# Fitting an antibody Fv to a PemK/MazF family toxin

A site that mixes arginines, nonpolar side chains and exposed backbone poses several chemical problems at once. A binder has to cover the nonpolar surface while compensating the charged and polar groups that it takes out of water. Here that site belongs to a type II toxin-antitoxin system PemK/MazF family toxin from Actinomycetota, and the binder is an antibody Fv.

Target sequence: MVGDERTANSRLAERGGWRLVARGEIWWSDDEVLGRRPVLVLSRDAVLPALQRPLVAPLTTRIRDLPTEVVVDVDDGLPQPCVVSLDNVQPLSIALLVERITALSPERMAAVCRALGVATSC

Starting Fv: VH: QVQLVQSGAEVKKPGSSVKVSCKASGYDSDVNEIHWVRQAPGQGLEWMGEIVISYGKADYNQRFKGRVTITADESTSTAYMELSSLRSEDTAVYYCARMYDLLVEYSDIWGQGTLVTVSS VL: DIVMTQTPLSLSVTPGQPASISCRSSQSLVDRFGITHLHWYLQKPGQSPQLLIYEASNRASGVPDRFSGSGSGTDFTLKISRVEAEDVGVYYCMQDYSSSYTFGQGTKLEIK

Here is the predicted structure of the unmutated complex.
Amino acid sequence: MVGDERTANSRLAERGGWRLVARGEIWWSDDEVLGRRPVLVLSRDAVLPALQRPLVAPLTTRIRDLPTEVVVDVDDGLPQPCVVSLDNVQPLSIALLVERITALSPERMAAVCRALGVATSC
Amino acid sequence: QVQLVQSGAEVKKPGSSVKVSCKASGYDSDVNEIHWVRQAPGQGLEWMGEIVISYGKADYNQRFKGRVTITADESTSTAYMELSSLRSEDTAVYYCARMYDLLVEYSDIWGQGTLVTVSS
Amino acid sequence: DIVMTQTPLSLSVTPGQPASISCRSSQSLVDRFGITHLHWYLQKPGQSPQLLIYEASNRASGVPDRFSGSGSGTDFTLKISRVEAEDVGVYYCMQDYSSSYTFGQGTKLEIK
């Protein structure tokens, strides 16, 4: 039953010292399916140290003005406007999070939560 | 396997309107975006617009803005494209499609096409 | 609109020989994340279009490995290493970089 998912957290810790992935952080992913793109970490901090496949939302430059999109820009630590897409939340292997870009403010994360609520009808 | 099934061929007079339907069906049919693409006889492909079914949010090719209305009925998983003020140059096969989305892993799916003939 | 220009518009190829189709865009199709918004479609006679190559170089599911895509920025190439009879049809490049998608004019491939 146990796969390599716990090993993925160990590899993250081994790549230059201990560094935890945290909720609200945007990381470059290295996933062959999603391609090389930023993702926003959504899973709560309490479970992230043990979680092999945290929930993430991808960023995209294709802005469609949907209530499930959250615009992020230079004030968030990104060089140009793009959107976090809450309709495309998915699990992603933590080993594929290769480089941290920024962390979103609590205000931005509140907007993310509202957009996720729309995406899930909560 | 998801399929897109379109309404049948139509013959229309200039100045009238046509409404083509596109129903998503099949096992696990959770299609949420539909694009409309047309092809005049002997010509290439021309994108008309798209709709996000769950939000009813349509976006249009500016060349058709004002004549095209794209709508959806989420309860039946059906998208509609209505083209008004028809002209003879609107004679074409109209396709609906779920096109490749680089945020998810799946191939595209195209409807069978609907021939709309505009003649006086 | 982003203009997509294909060359040649028609191509006649002896079976077993290679084919090459060029597509040029009026602006770069590479976004700031490095993702290339260029795709290739094949429309076989009497059929709906089908995705052949996505993001310039990735084969869609079920597409034989004799098809390959390459290119960067504004210049893209579709290659067929050995043309077969079932490859007959019209090939289109398409961009979804902008919110208004555009196709190239198409390249008709025939067997001679």

All structures and all changes in binding come from computation, not from experiment. Binder residues carry H: or L: for the heavy or light chain, target residues have no prefix, and numbering is sequential along each chain. Each candidate is compared with the parent, the best design so far.

## H:Val52His

In CDR-H2, H:Val52 rests against the target's Leu66. The histidine variant's predicted binding underperforms the parent's, so valine stays. No reliable pose emerges, but a larger, more polar ring plausibly fits poorly against leucine.

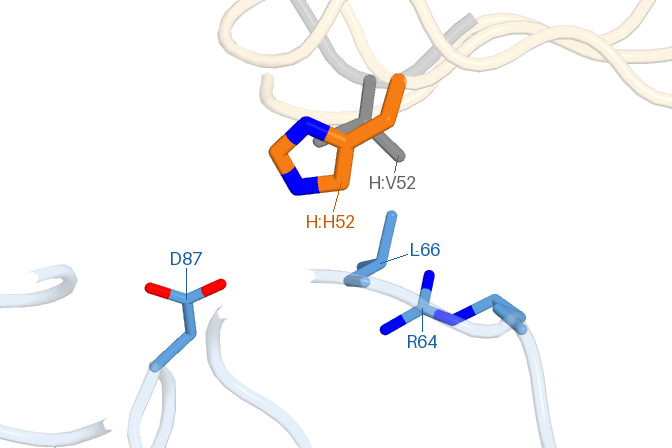
H:Val52His is shown near Arg64, Leu66 and Asp87, with the old side chain gray, the new one orange and target residues blue. Only one of the repeated predictions is pictured each time, with dashes for its possible hydrogen bonds; the description keeps to bonds found in a majority of the models.

## L:Phe33Ala

L:Phe33, in CDR-L1, lies among Trp28, Pro38, Leu59, Thr60, Thr61 and Cys82. With the parent as the baseline, alanine sharply lowers predicted affinity and is dropped. The candidate's placement is uncertain; a lone methyl group probably offers this patch too little nonpolar surface.

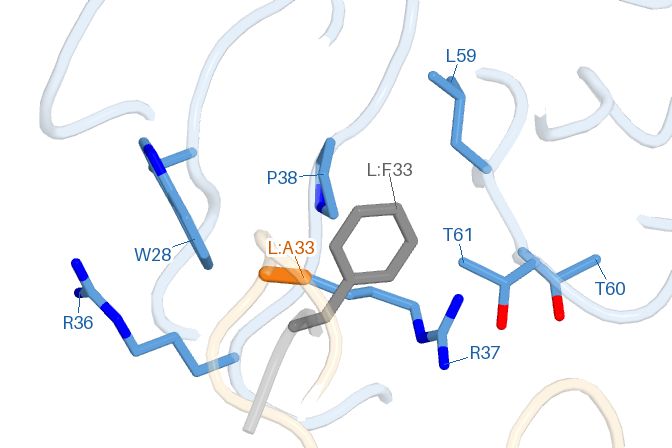
L:Phe33Ala is shown with the target's Trp28, Pro38, Leu59, Thr60 and Thr61.

## H:Tyr55Gln

H:Tyr55, in CDR-H2, lies along Leu66, Pro67, Thr68 and Asp87 and hydrogen-bonds to the last two. With glutamine, the binder is predicted to grip the target far worse, and the parent stands. The modelled complex is unreliable. Glutamine can form hydrogen bonds, but it likely lacks the reach and flat face of tyrosine.

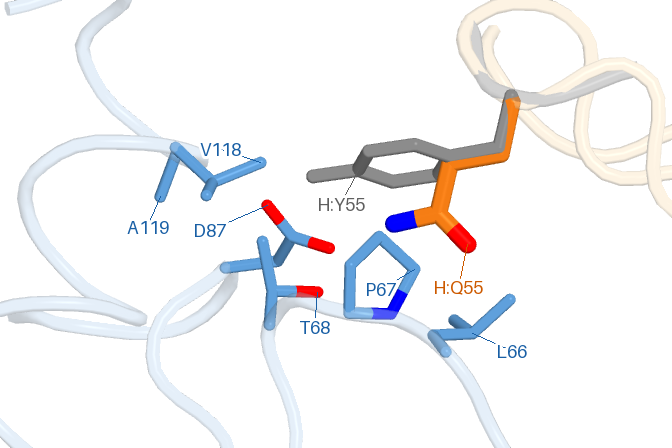
H:Tyr55Gln is laid onto the parent's pose beside the target's Leu66, Pro67, Thr68 and Asp87.

## H:Leu102Asp

H:Leu102, in CDR-H3, hydrogen-bonds to Arg37 through its own backbone. The aspartate variant outperforms the parent in predicted binding and becomes the new parent. H:Asp102 keeps the backbone bond and adds a salt bridge to Arg37. The gain probably comes from placing a negative charge beside an arginine that the loop already holds.

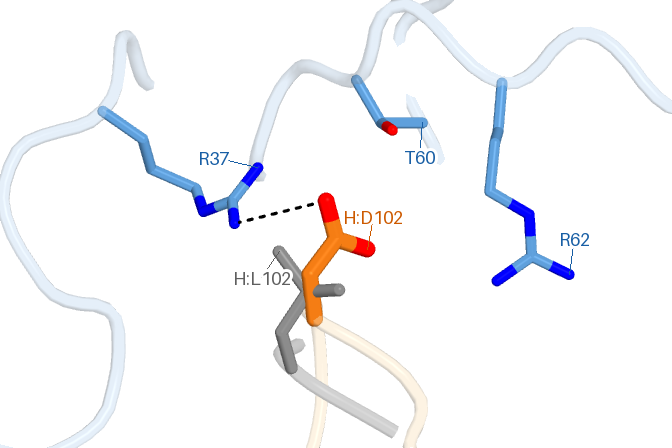
H:Leu102Asp appears with the target's Arg37, Thr60 and Arg62.

## H:Leu103Ile

The next residue, H:Leu103, nestles against Arg37, Pro58, Thr60 and Asn88. Isoleucine keeps computed affinity near the parent's baseline, so leucine is retained. The new side chain meets Pro58, Thr60 and Asn88 but leaves Arg37. Similar size and nonpolar character seem to be enough.

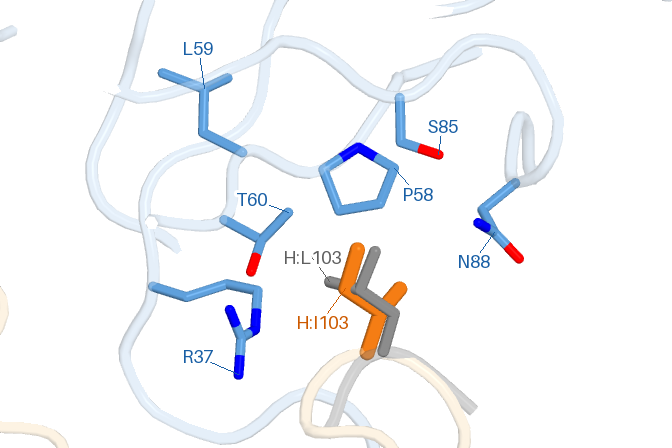
H:Leu103Ile is drawn among the target's Arg37, Pro58, Thr60 and Asn88.

## L:Phe33Ala with H:Asp102 present

The alanine mutation recurs in the current parent, where L:Phe33 still spans the patch around Trp28, Pro38 and Cys82. This binder is again expected to grip far worse, and phenylalanine stays. No dependable pose results, and the added salt bridge apparently cannot offset the loss.

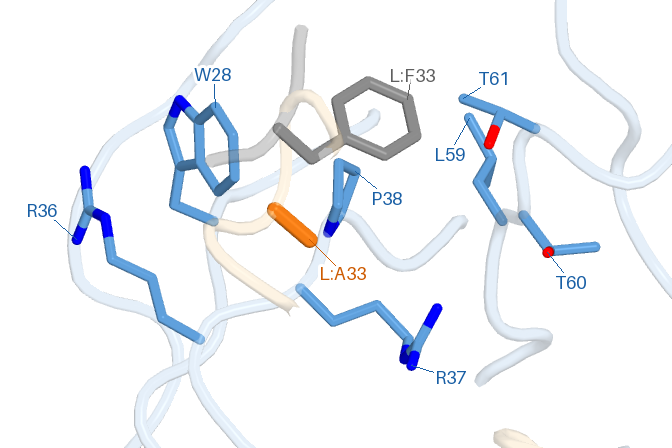
L:Phe33Ala is seen beside the target's Trp28, Pro38, Leu59 and Thr61.

## H:Asp101Tyr

H:Asp101, in CDR-H3, only grazes Arg62 and Arg64. The tyrosine variant's predicted binding falls far below the parent's, and it is set aside. With no trustworthy pose and so little contact to lose, the contacts do not explain the drop. Charge acts at a distance, however, so the aspartate may help balance both arginines.

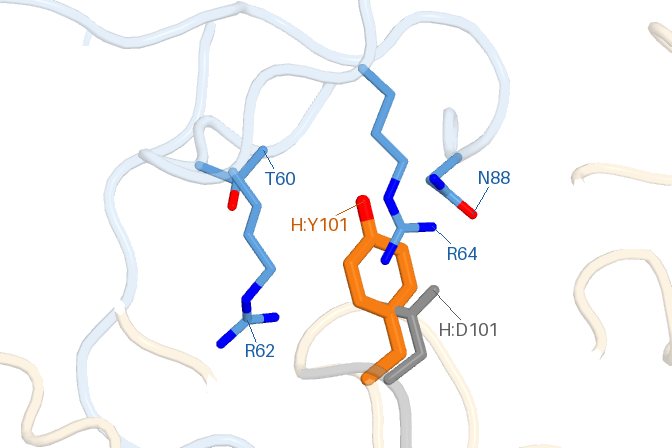
H:Asp101Tyr is shown near the target's Thr60, Arg62, Arg64 and Asn88.

## H:Leu103Asp

This mutation puts a charge where H:Leu103 meets Arg37, Pro58, Thr60 and Asn88. Relative to the parent, it lowers predicted affinity and is not kept.

The aspartate still touches Pro58 and Thr60 and hydrogen-bonds to Ser85 and Asn88, while H:Val104 gains contact with Asn88. Elsewhere, H:Tyr55 loses both hydrogen bonds and H:Asp102 its salt bridge. The new bonds likely fail to repay those losses and the cost of removing water from a carboxylate.

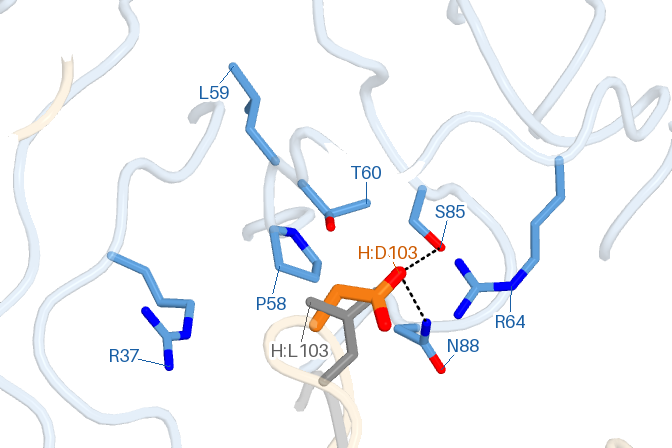
H:Leu103Asp appears with the target's Arg37, Pro58, Thr60, Ser85 and Asn88.

## L:Phe33Val

Valine replaces the L:Phe33 ring that contacts Trp28, Pro38, Leu59, Thr60, Thr61 and Cys82. The binder is predicted to grip about as well as the parent, which stays in place.

L:Val33 rests only on Pro79. L:Ile35 loses contact with Arg37, while H:Tyr106 gains a hydrogen bond to the backbone of the target's Val33. A branched nonpolar group may allow a different fit, though the contacts do not fully explain the tolerance.

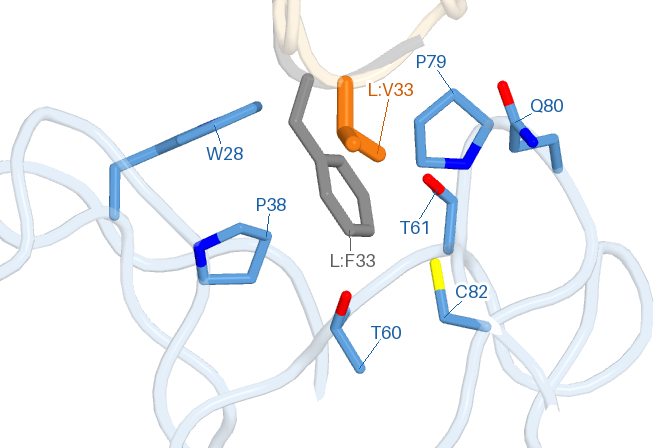
L:Phe33Val is drawn with the target's Trp28, Pro38, Pro79 and Cys82.

## H:Tyr55Leu

In this parent, H:Tyr55 covers Leu66 and Pro67 and hydrogen-bonds to Thr68 and Asp87. The leucine variant greatly underperforms the parent in computed binding and is discarded. Its pose is unresolved. Since neither glutamine nor leucine substitutes, the position probably needs ring and hydroxyl together.

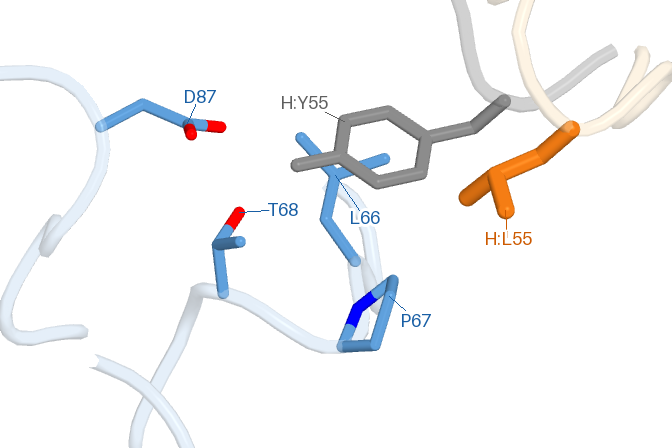
H:Tyr55Leu is shown beside the target's Leu66, Pro67, Thr68 and Asp87.

## H:Asp101Leu

Leucine takes the place of H:Asp101 at the fringe of Arg62 and Arg64. Against the parent's baseline, it lowers predicted affinity steeply, so aspartate remains. No convincing complex is modelled. Leucine is much closer to aspartate in size than tyrosine is, which suggests that lost charge matters more than added bulk.

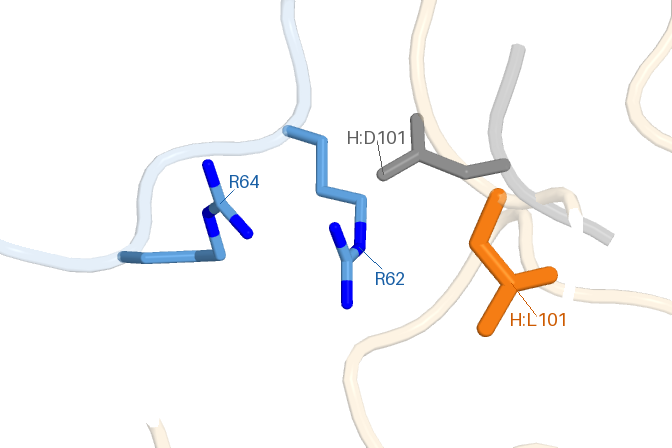
H:Asp101Leu appears near the target's Arg62 and Arg64.

## L:Ile35Val

L:Ile35, in CDR-L1, leans on Arg37. With valine, the modelled grip is about the same, and the parent is unchanged. The shorter side chain merely brushes Arg36 and Arg37, so the original contact probably contributes little.

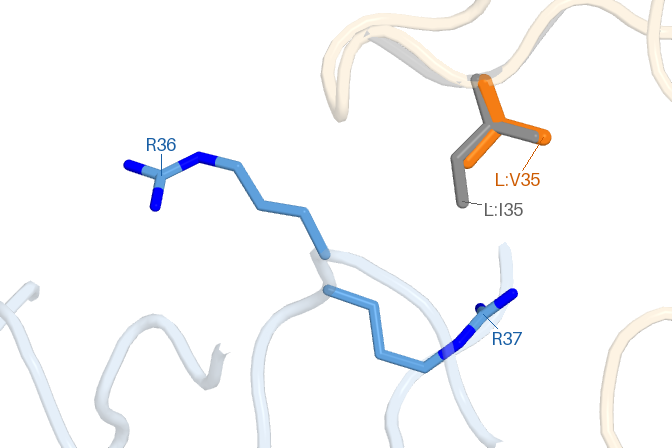
L:Ile35Val is seen with the target's Arg36 and Arg37.

## H:Leu103Tyr

Here an aromatic ring replaces H:Leu103 amid Arg37, Pro58, Thr60 and Asn88. The variant's predicted binding trails the parent's, and leucine stays. No pose is reliable enough to interpret, but crowding is a reasonable guess. Together with isoleucine and aspartate, this points to a space suited to a medium-sized nonpolar group.

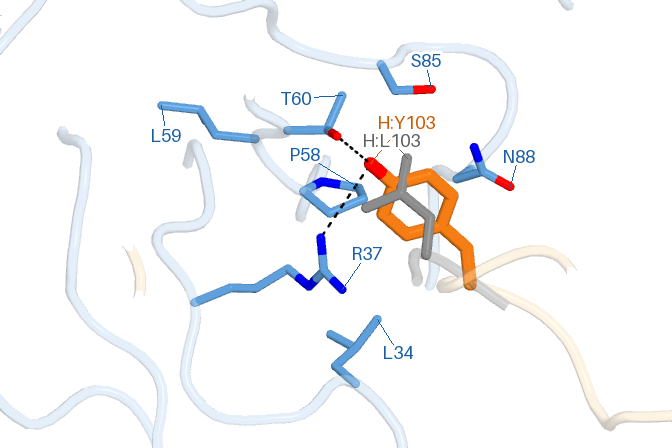
H:Leu103Tyr is drawn among the target's Arg37, Pro58, Thr60 and Asn88.

## H:Tyr106Arg

H:Tyr106, in CDR-H3, has no consistent contact with the target in the parent. Arginine raises predicted affinity above that baseline and is carried forward.

H:Arg106 hydrogen-bonds to the backbone of the target's Val33 and Leu34, although it also comes close to the positive Arg37. Arginine's long reach and multiple donors suit backbone carbonyls, and those bonds presumably outweigh the repulsion.

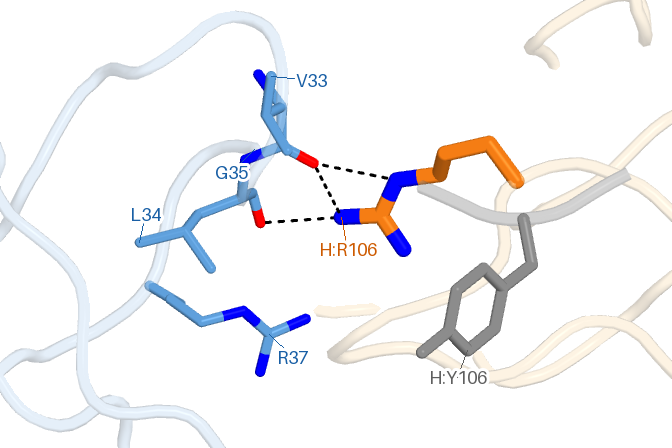
H:Tyr106Arg is shown with the target's Val33, Leu34, Gly35 and Arg37, with the old binder laid onto the new pose.

## L:Phe33Pro

Proline replaces L:Phe33 on the patch formed by Trp28, Pro38, Leu59, Thr60, Thr61 and Cys82. This binder is predicted to grip far worse and is not retained.

Of those partners, only Trp28 and Pro38 remain, although H:Lys57 gains contact with Asp65 and L:Tyr97 hydrogen-bonds to Gln80. Valine gives up the original contacts without a similar penalty, so proline's constraint on the loop backbone may be part of the cause.

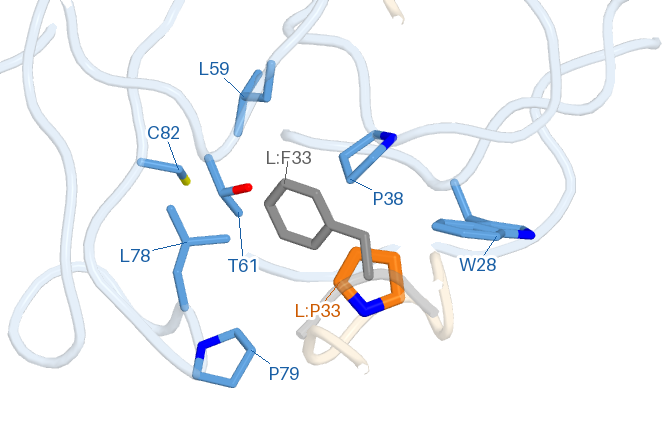
L:Phe33Pro appears with the target's Trp28, Pro38, Leu59, Thr61 and Cys82.

## L:Arg32Ile

L:Arg32, in CDR-L1, lies against Pro79 and Gln80 and hydrogen-bonds to the latter. The isoleucine variant's predicted binding surpasses the parent's, and the mutation is kept.

L:Ile32 gives up the hydrogen bond but holds both neighbors and adds Thr61 and Cys82. A compact nonpolar group likely fits this surface more closely, and shedding a positive charge may also help at an arginine-rich site.

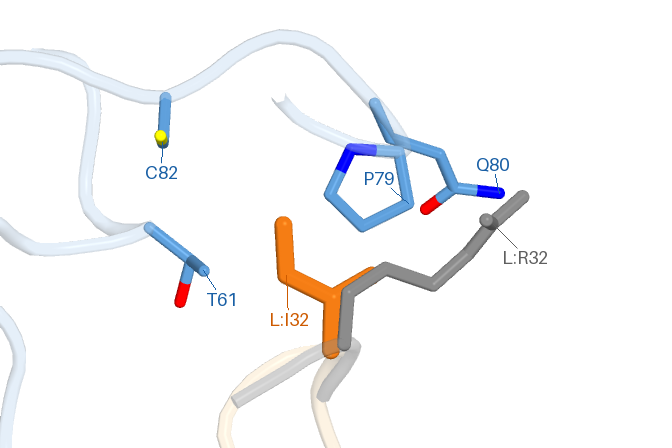
L:Arg32Ile is drawn with the target's Thr61, Pro79, Gln80 and Cys82.

## H:Leu102Asp/H:Tyr106Arg/L:Arg32Ile

The best design of the series carries these three mutations. Its predicted binding is far better than that of the starting Fv, and its interface is modelled with confidence.

Final Fv: VH: QVQLVQSGAEVKKPGSSVKVSCKASGYDSDVNEIHWVRQAPGQGLEWMGEIVISYGKADYNQRFKGRVTITADESTSTAYMELSSLRSEDTAVYYCARMYDDLVERSDIWGQGTLVTVSS VL: DIVMTQTPLSLSVTPGQPASISCRSSQSLVDIFGITHLHWYLQKPGQSPQLLIYEASNRASGVPDRFSGSGSGTDFTLKISRVEAEDVGVYYCMQDYSSSYTFGQGTKLEIK

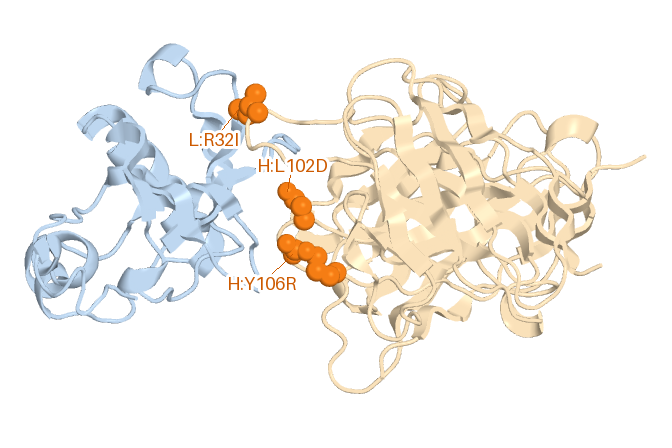
The whole complex shows the target in pale blue, the binder in pale orange and the side chains of H:Leu102Asp/H:Tyr106Arg/L:Arg32Ile as orange spheres.

## What this target wants from a binder

The predictions favor acidic side chains facing the target's arginines. In the final model, H:Asp102 pairs with Arg37 and H:Asp101 with Arg62. H:Glu33 also bridges to Arg62 and Arg64, and H:Glu50 to Arg62, though neither glutamate is varied here. A positive residue is favored at H:106, where arginine reaches the target's backbone.

Around these charges, the models favor tyrosine at H:55 for both packing and hydrogen bonds, leucine or isoleucine at H:103, valine over histidine at H:52, and isoleucine over arginine at L:32. Phenylalanine at L:33 makes broad contact, yet valine fares comparably, and L:35 accepts either isoleucine or valine.

The predictions argue against alanine or proline at L:33, glutamine or leucine at H:55, and a carboxylate or bulky ring at H:103. They also disfavor trading the charge at H:101 for a hydrophobic group, however slight its contacts look in a single model.